Side-chain edits to a minibinder against a Zooshikella anti-sigma factor antagonist

The target was the anti-sigma factor antagonist from Zooshikella: MFIEGNFPSSLCITYKFNDQDVIAFKSDLDIKTVQAAHPLIERVIEEADSNVLVDMSAVNFIDSSGITALLYLYKRLIKANRTLSLIGVKEQPLHLLHLFGVNQVLTFYDSLDTCIQALSSPVNQV

The starting minibinder was: QNSDSRFDRIQLELLLEVADYATFPQLMEVAEIAEEFEEVMEEKGDNTEELMEKLLEKLKKLAKRFQ

Predicted structure:
Amino acid sequence: MFIEGNFPSSLCITYKFNDQDVIAFKSDLDIKTVQAAHPLIERVIEEADSNVLVDMSAVNFIDSSGITALLYLYKRLIKANRTLSLIGVKEQPLHLLHLFGVNQVLTFYDSLDTCIQALSSPVNQV
Amino acid sequence: QNSDSRFDRIQLELLLEVADYATFPQLMEVAEIAEEFEEVMEEKGDNTEELMEKLLEKLKKLAKRFQ
């Protein structure tokens, strides 16, 4: 059963990928989109038990509201021994997240493929 | 500058701490306050100590609402 909330599907989509919950944002991460995504964020926290990937490959702009939403999600997840990783962060979002030091708190992957390779098997055979 | 980078790191630490107990809307209010200070810092440049005091004062008011 698809869990329905007050979120526009054009704003973001969610799906399972390799037993991980993926939230893929499709527009800027600002106060409007963050508030519209709030019910979905709460459902991912409350109704799933998996680690979470946030796909930002379609996100061209983020502000402090967007960063705040990511940190809220992160703090709720780590309380449940779940992780948050970011996918495809680039350009303006990459710059702002580094300026705040979010790259010291969250793991960044270039793509879902890179993320899966890192999670599936260590490259070090020793 | 170092002061700009330090302020952004202080904002990160603040948001991480408040996110432990604040609701989503409460945390968005903290983000609004941080955005105001960032705007003032861009105008003033290297005035970080005064801005930190103003931030702490606004956060005291907000924290009363969380309790």

Every structure and binding outcome here was computed, and none was measured.

1. Introduced into the starting binder, A34L was a predicted improvement for binding. Alanine at this helix 2 position had made no lasting contact, whereas leucine reached target S64, T68 and F100. The longer nonpolar side chain probably filled space beside the phenylalanine ring that a methyl group had left open. This candidate became the current lead.

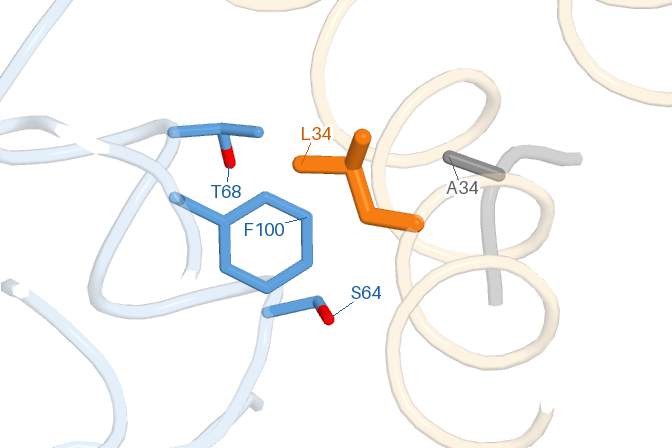
A34L beside target S64, T68 and F100, with the old side chain gray, the new one orange and target residues blue. The close-ups each come from a single predicted structure, whose polar contacts are dashed; a bond that most other predictions lack is treated as absent in the text.

2. The I33V, F37V, E38Q form of the binder was predicted to grip the target more tightly than the current lead. Along helix 2, position 33 stayed off the interface, V37 still met target F100, and Q38 kept the glutamate's contacts with target L96 and F100. Removing a charge beside those greasy residues may have helped, though no edit was tested alone. All three were carried forward.

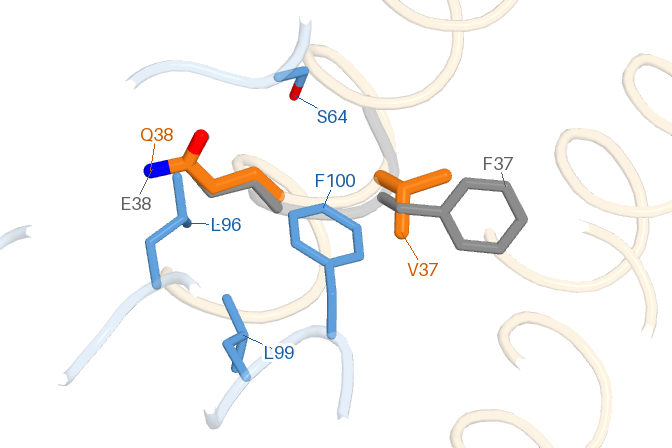
E38Q and F37V with target S64, L96, L99 and F100.

3. With L12F, F24M and L27I in place, the modelled binder plausibly bound far worse. F24, on helix 2, had nestled among target V34, H38, I41, A69 and Y72, and methionine retained only H38 and Y72. Binder position 27 traded target Y72 for T68, while F12 on helix 1 added target V105. Thinner packing around positions 24 and 27 was a reasonable suspect, and the current lead stayed.

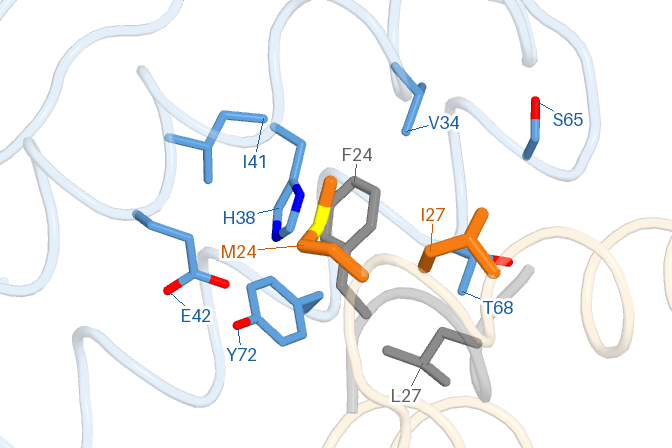
F24M and L27I with target V34, H38, I41, T68 and Y72.

4. L27A likely disfavored complex formation, by a large computed margin. Leucine had rested against target Y72, but alanine only grazed it and T68. Nearby, binder F24 also lost target I41 and A69. Because this rejected edit came alone, it suggested that the leucine's bulk both covered the target surface and supported neighboring packing.

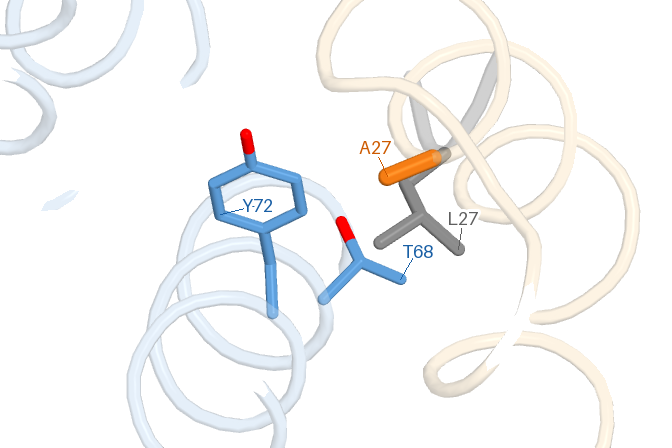
L27A with target T68 and Y72.

5. Honestly, the L16W, L27S, M28Q mutant looked like a big step backward in the prediction. On helix 1, W16 kept target Y74 and exchanged V105 for K75 and I78. The polar replacements on helix 2 gave up target Y72, I31, V34 and S65, and the binder shifted on the target. Losing L27 could have explained much of this, given the alanine result. None of the edits was kept.

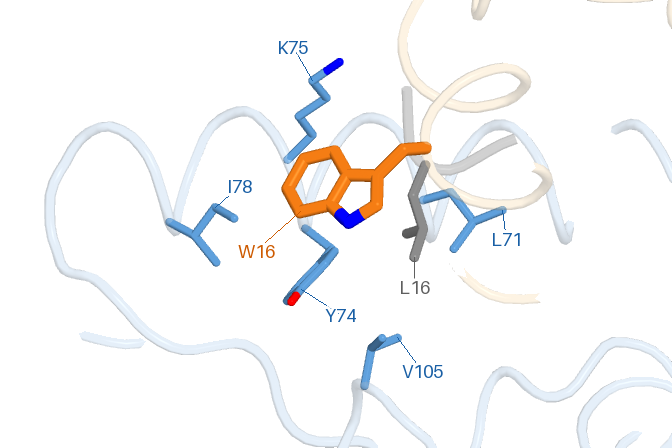
L16W with target Y74, K75, I78 and V105.

6. Introduced together, L15V, Y21F, E35R and E42K were a major setback for predicted binding. Binder V15 still touched target L71, and position 21 remained at the fringe of target R76. R35 formed a salt bridge with target D63 but gave up hydrogen bonds to target S64, while K42 lost the glutamate's hydrogen bond to target H95. An attractive new charge pair was evidently not enough, and the set was dropped.

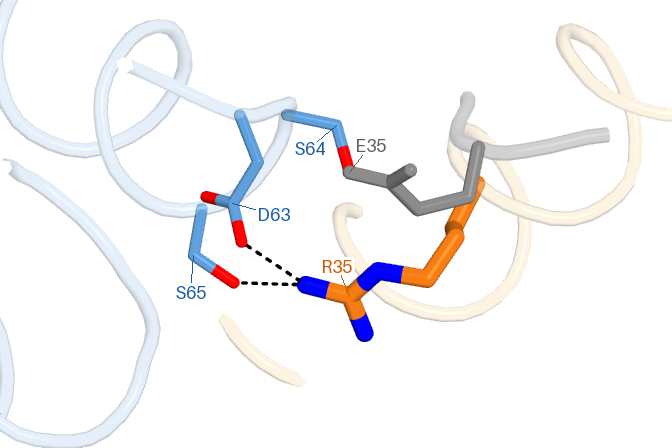
E35R with target D63, S64 and S65.

7. The A19N, L27P, M28Q, E42L form was predicted to hold the target far less tightly, and was discarded. It could not be placed reliably, so its new contacts were unknown. Binder A19 had sat against target L71 and K75, where asparagine may have fitted poorly. Proline, which lacks a backbone amide hydrogen, could also have distorted helix 2 while removing the useful L27.

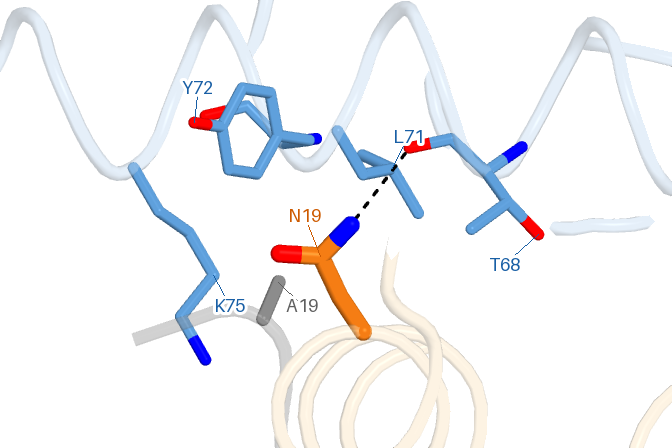
A19N with target T68, L71, Y72 and K75.

8. With L12F, A22M and F24L in place, the binder was expected to bind far worse. L24 touched only target H38, abandoning the rest of the phenylalanine's site. In the loop, M22 reached target T68 but lost the backbone hydrogen bond to target R76, and F12 swapped target Q104 for V105. The missing ring at position 24 seemed the likeliest cause, though it was not isolated. The current lead stood.

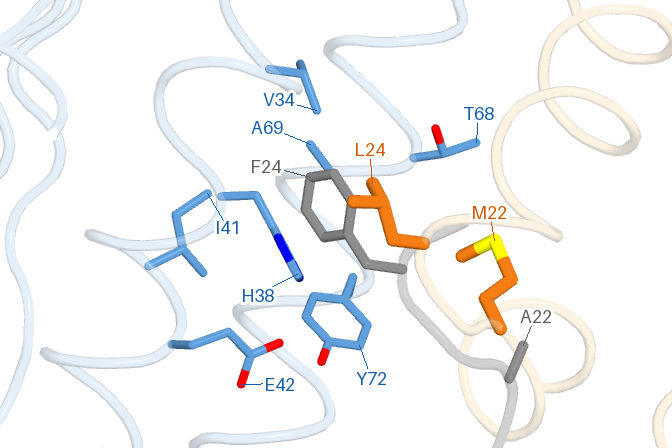
F24L and A22M with target V34, H38, I41, T68, A69 and Y72.

9. L12F, F24Y, A31I and L34R likely disfavored complex formation severely, with no trustworthy complex predicted. Binder A31 had lain against target S64 and S65, perhaps leaving little room for isoleucine. Arginine put a charge where L34 had covered target F100, and tyrosine added a hydroxyl to a ring in largely nonpolar surroundings. Any of these could have hurt, and none was retained.

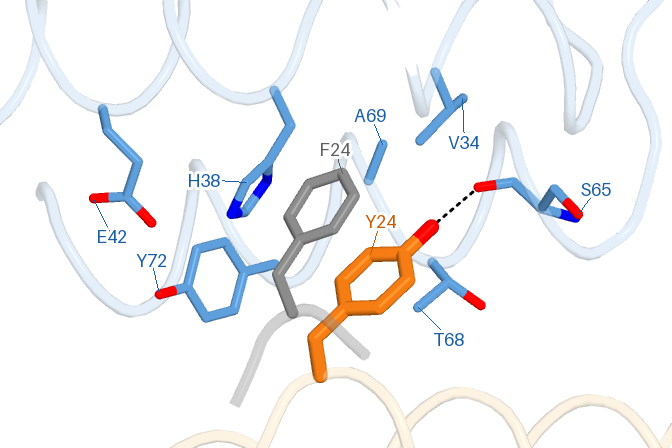
F24Y with target V34, H38, A69 and Y72.

10. The Q11Y, L15R, E35Q mutant looked like a step backward for computed binding. Y11 lost the glutamine's contact with target F100. R15 kept target L71, added I67 and hydrogen-bonded to T68, while Q35 removed a negative charge near target D63 and retained some bonding to S64. Those apparent gains may have been outweighed by the loss at position 11 or the cost of partly burying arginine. The candidate was set aside.

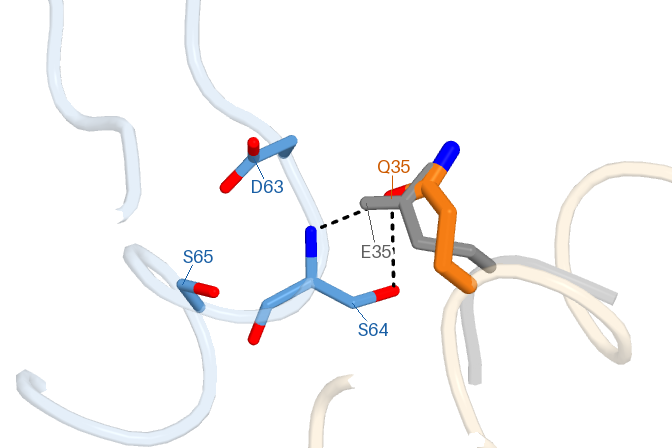
E35Q with target D63, S64 and S65.

11. Introduced into the current lead, Q1S, Y21E and F24M were a predicted setback and were not kept. Binder position 1 had no stable contact either way, and position 21 only brushed target R76. M24 held target H38, I41, A69 and Y72 but lost V34. With the other edits so peripheral, this was the clearest hint that a flexible methionine filled the site less well than a flat, rigid ring.

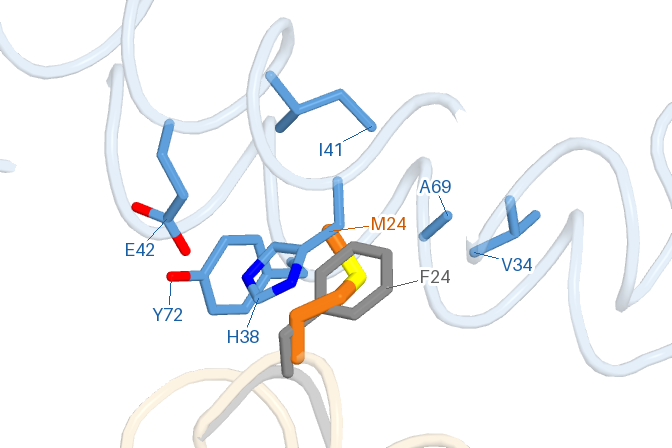
F24M with target V34, H38, I41, A69 and Y72.

12. The L12N, L27F, L34A form had a far weaker predicted grip, with no dependable placement on the target. The three leucines had touched separate patches: target G101 and Q104, target Y72, and target S64 and F100. Alanine at position 34 undid the earlier gain, but the starting binder had docked with it, so the polar N12 or bulky F27 probably contributed too. All three leucines stayed.

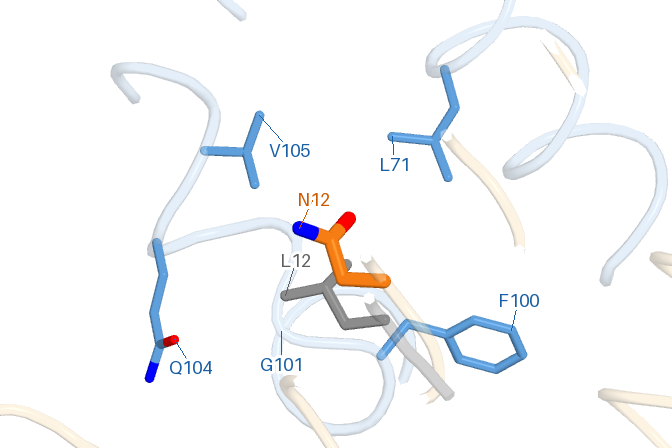
L12N with target L71, F100, G101, Q104 and V105.

13. With L12V, A22I, F24Y and A31Q in place, the binder plausibly bound far worse, as modelling found no convincing complex. This rejected set repeated the tyrosine at position 24 and again enlarged the alanine facing target S64 and S65. It also shortened L12, which had reached target G101 and Q104. Crowding was a possible explanation, but there were no reliable contacts to check it against.

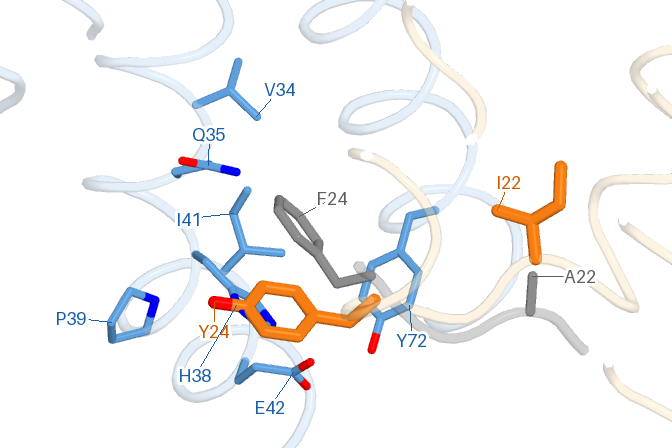
F24Y and A22I, overlaid on the earlier design's pose, with target V34, H38, I41 and Y72.

14. Q11P, L15Q and L16F likely worked strongly against complex formation in the model. P11 lost target F100, although Q15 picked up that residue and hydrogen-bonded to its backbone. F16 spread across target L71, Y74, K75 and V105, while binder A19 lost its hydrogen bond to target R76. Proline may have disturbed helix 1 more than the added contacts could repay, and the current lead was unchanged.

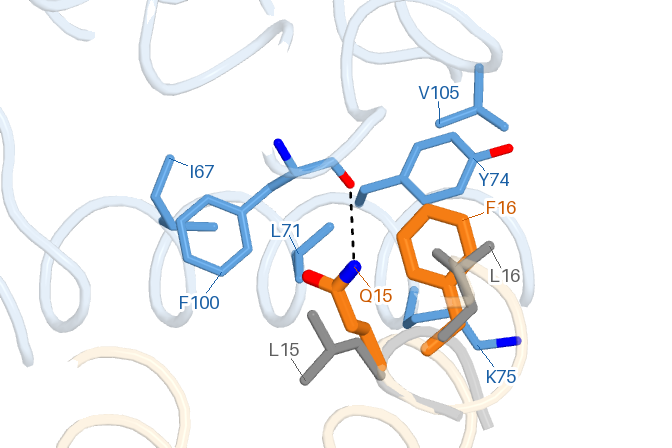
L16F and L15Q with target L71, Y74, K75, F100 and V105.

15. Honestly, the D8A, M28S, E35G mutant looked like an improvement in predicted binding. Position 8 made no lasting contact, S28 gave up target I31, V34 and S65, and G35 lost the hydrogen bonds to target S64. Elsewhere, binder Q11 gained a hydrogen bond to the backbone of target F100, and binder L27 and V30 met target T68. Relief of repulsion from target D63 was possible, but E35R and E35Q had also removed that charge in losing sets, so the contacts left the gain partly unexplained. This became the current lead.

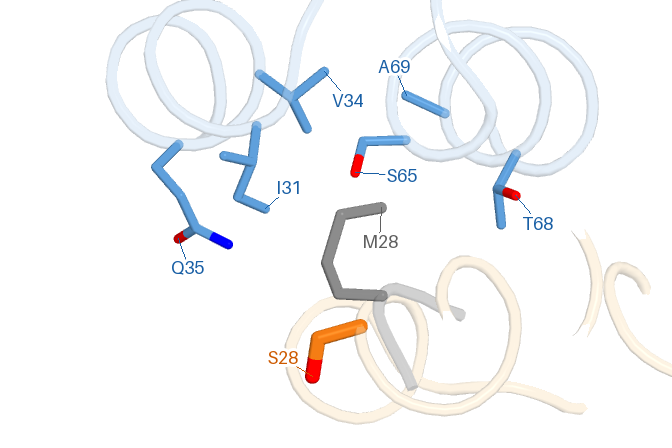
M28S with target I31, V34, S65 and T68.

16. Introduced as a group, D4Q, L15A, A22M and T48M were a computed improvement for binding, and all were carried forward. M22 lay against target T68 and Y72 while preserving the backbone hydrogen bond to target R76, and binder L27 moved from target Y72 to V34 and A69. Q4 only skimmed target L99, A15 drew back from target L71, and M48 on helix 3 stayed clear. The fuller loop packing was the most plausible benefit. A22M had also appeared in candidate 8, but there F24 and that hydrogen bond were missing.

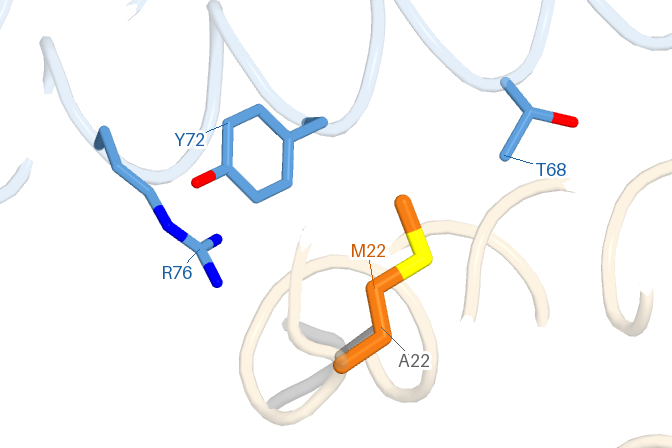
A22M with target T68, Y72 and R76.

17. The A8V form was predicted to grip the target about as tightly as the current lead. Alanine on helix 1 had lightly touched target L99 and F100, and valine added equally faint contact with G101 and Q104. Binder L12 also regained target Q104. The position seemed too peripheral for slightly more bulk to matter, so A8 stayed.

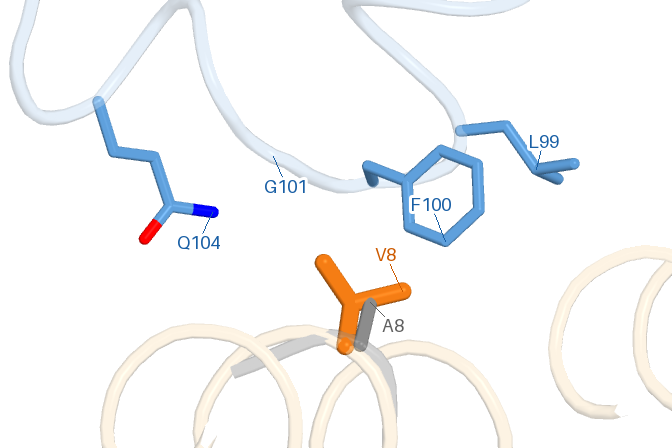
A8V with target L99, F100, G101 and Q104.

18. With L16F, A31G and L34N in place, the binder was expected to bind far worse, and no reliable arrangement emerged. L16 had leaned on target Y74 and K75, A31 on target S65, and L34 on target F100. Glycine may have loosened helix 2, while asparagine was probably a poor substitute for leucine against an aromatic ring. The edits were dropped.

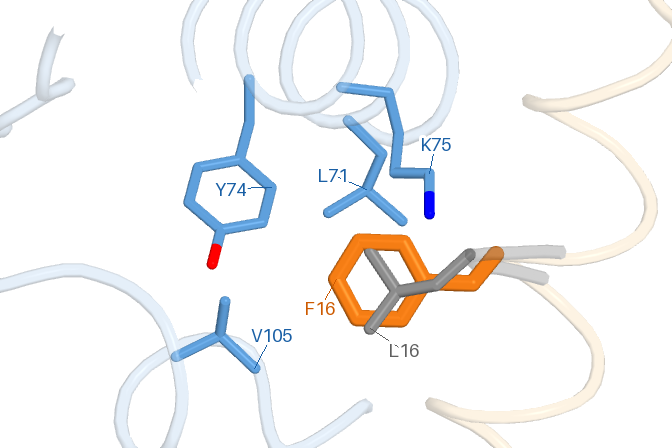
L16F with target L71, Y74, K75 and V105.

The best design overall was candidate 16, predicted to bind far better than the start and with a confidently modelled interface. It carried D4Q, D8A, L15A, A22M, M28S, I33V, A34L, E35G, F37V, E38Q and T48M.

Its sequence was: QNSQSRFARIQLELALEVADYMTFPQLSEVAEVLGEVQEVMEEKGDNMEELMEKLLEKLKKLAKRFQ

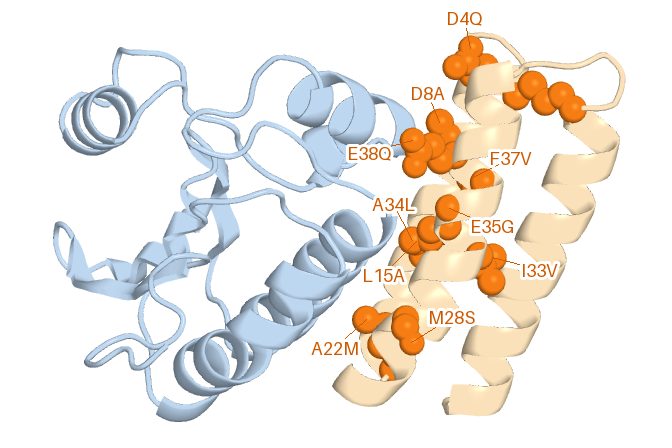
The final complex, with the target pale blue, the binder pale orange and side chains that differ from the start as orange spheres.

The predictions favored nonpolar coverage of two main target patches. Around target V34, H38, I41, T68 and Y72, they preferred phenylalanine at binder position 24 and leucine at 27, probably helped by methionine at 22. Around target L96, L99 and F100, they preferred leucine at binder position 34, accompanied by Q11, V37, Q38 and M41. Single edits directly supported only L27 and L34. On helix 1, the best design kept L12 against target G101, L16 against target Y74 and K75, a small A19 hydrogen-bonded through its backbone to target R76, and D20 paired with target K79.

The predictions disfavored sets that replaced binder L12, L16, F24 or L27, put a polar residue at 34, changed the alanine at 31, or placed proline in an interface helix. Small side chains were acceptable at binder positions 15, 28 and 35, and a new salt bridge or hydrogen bond was no guarantee of better predicted binding.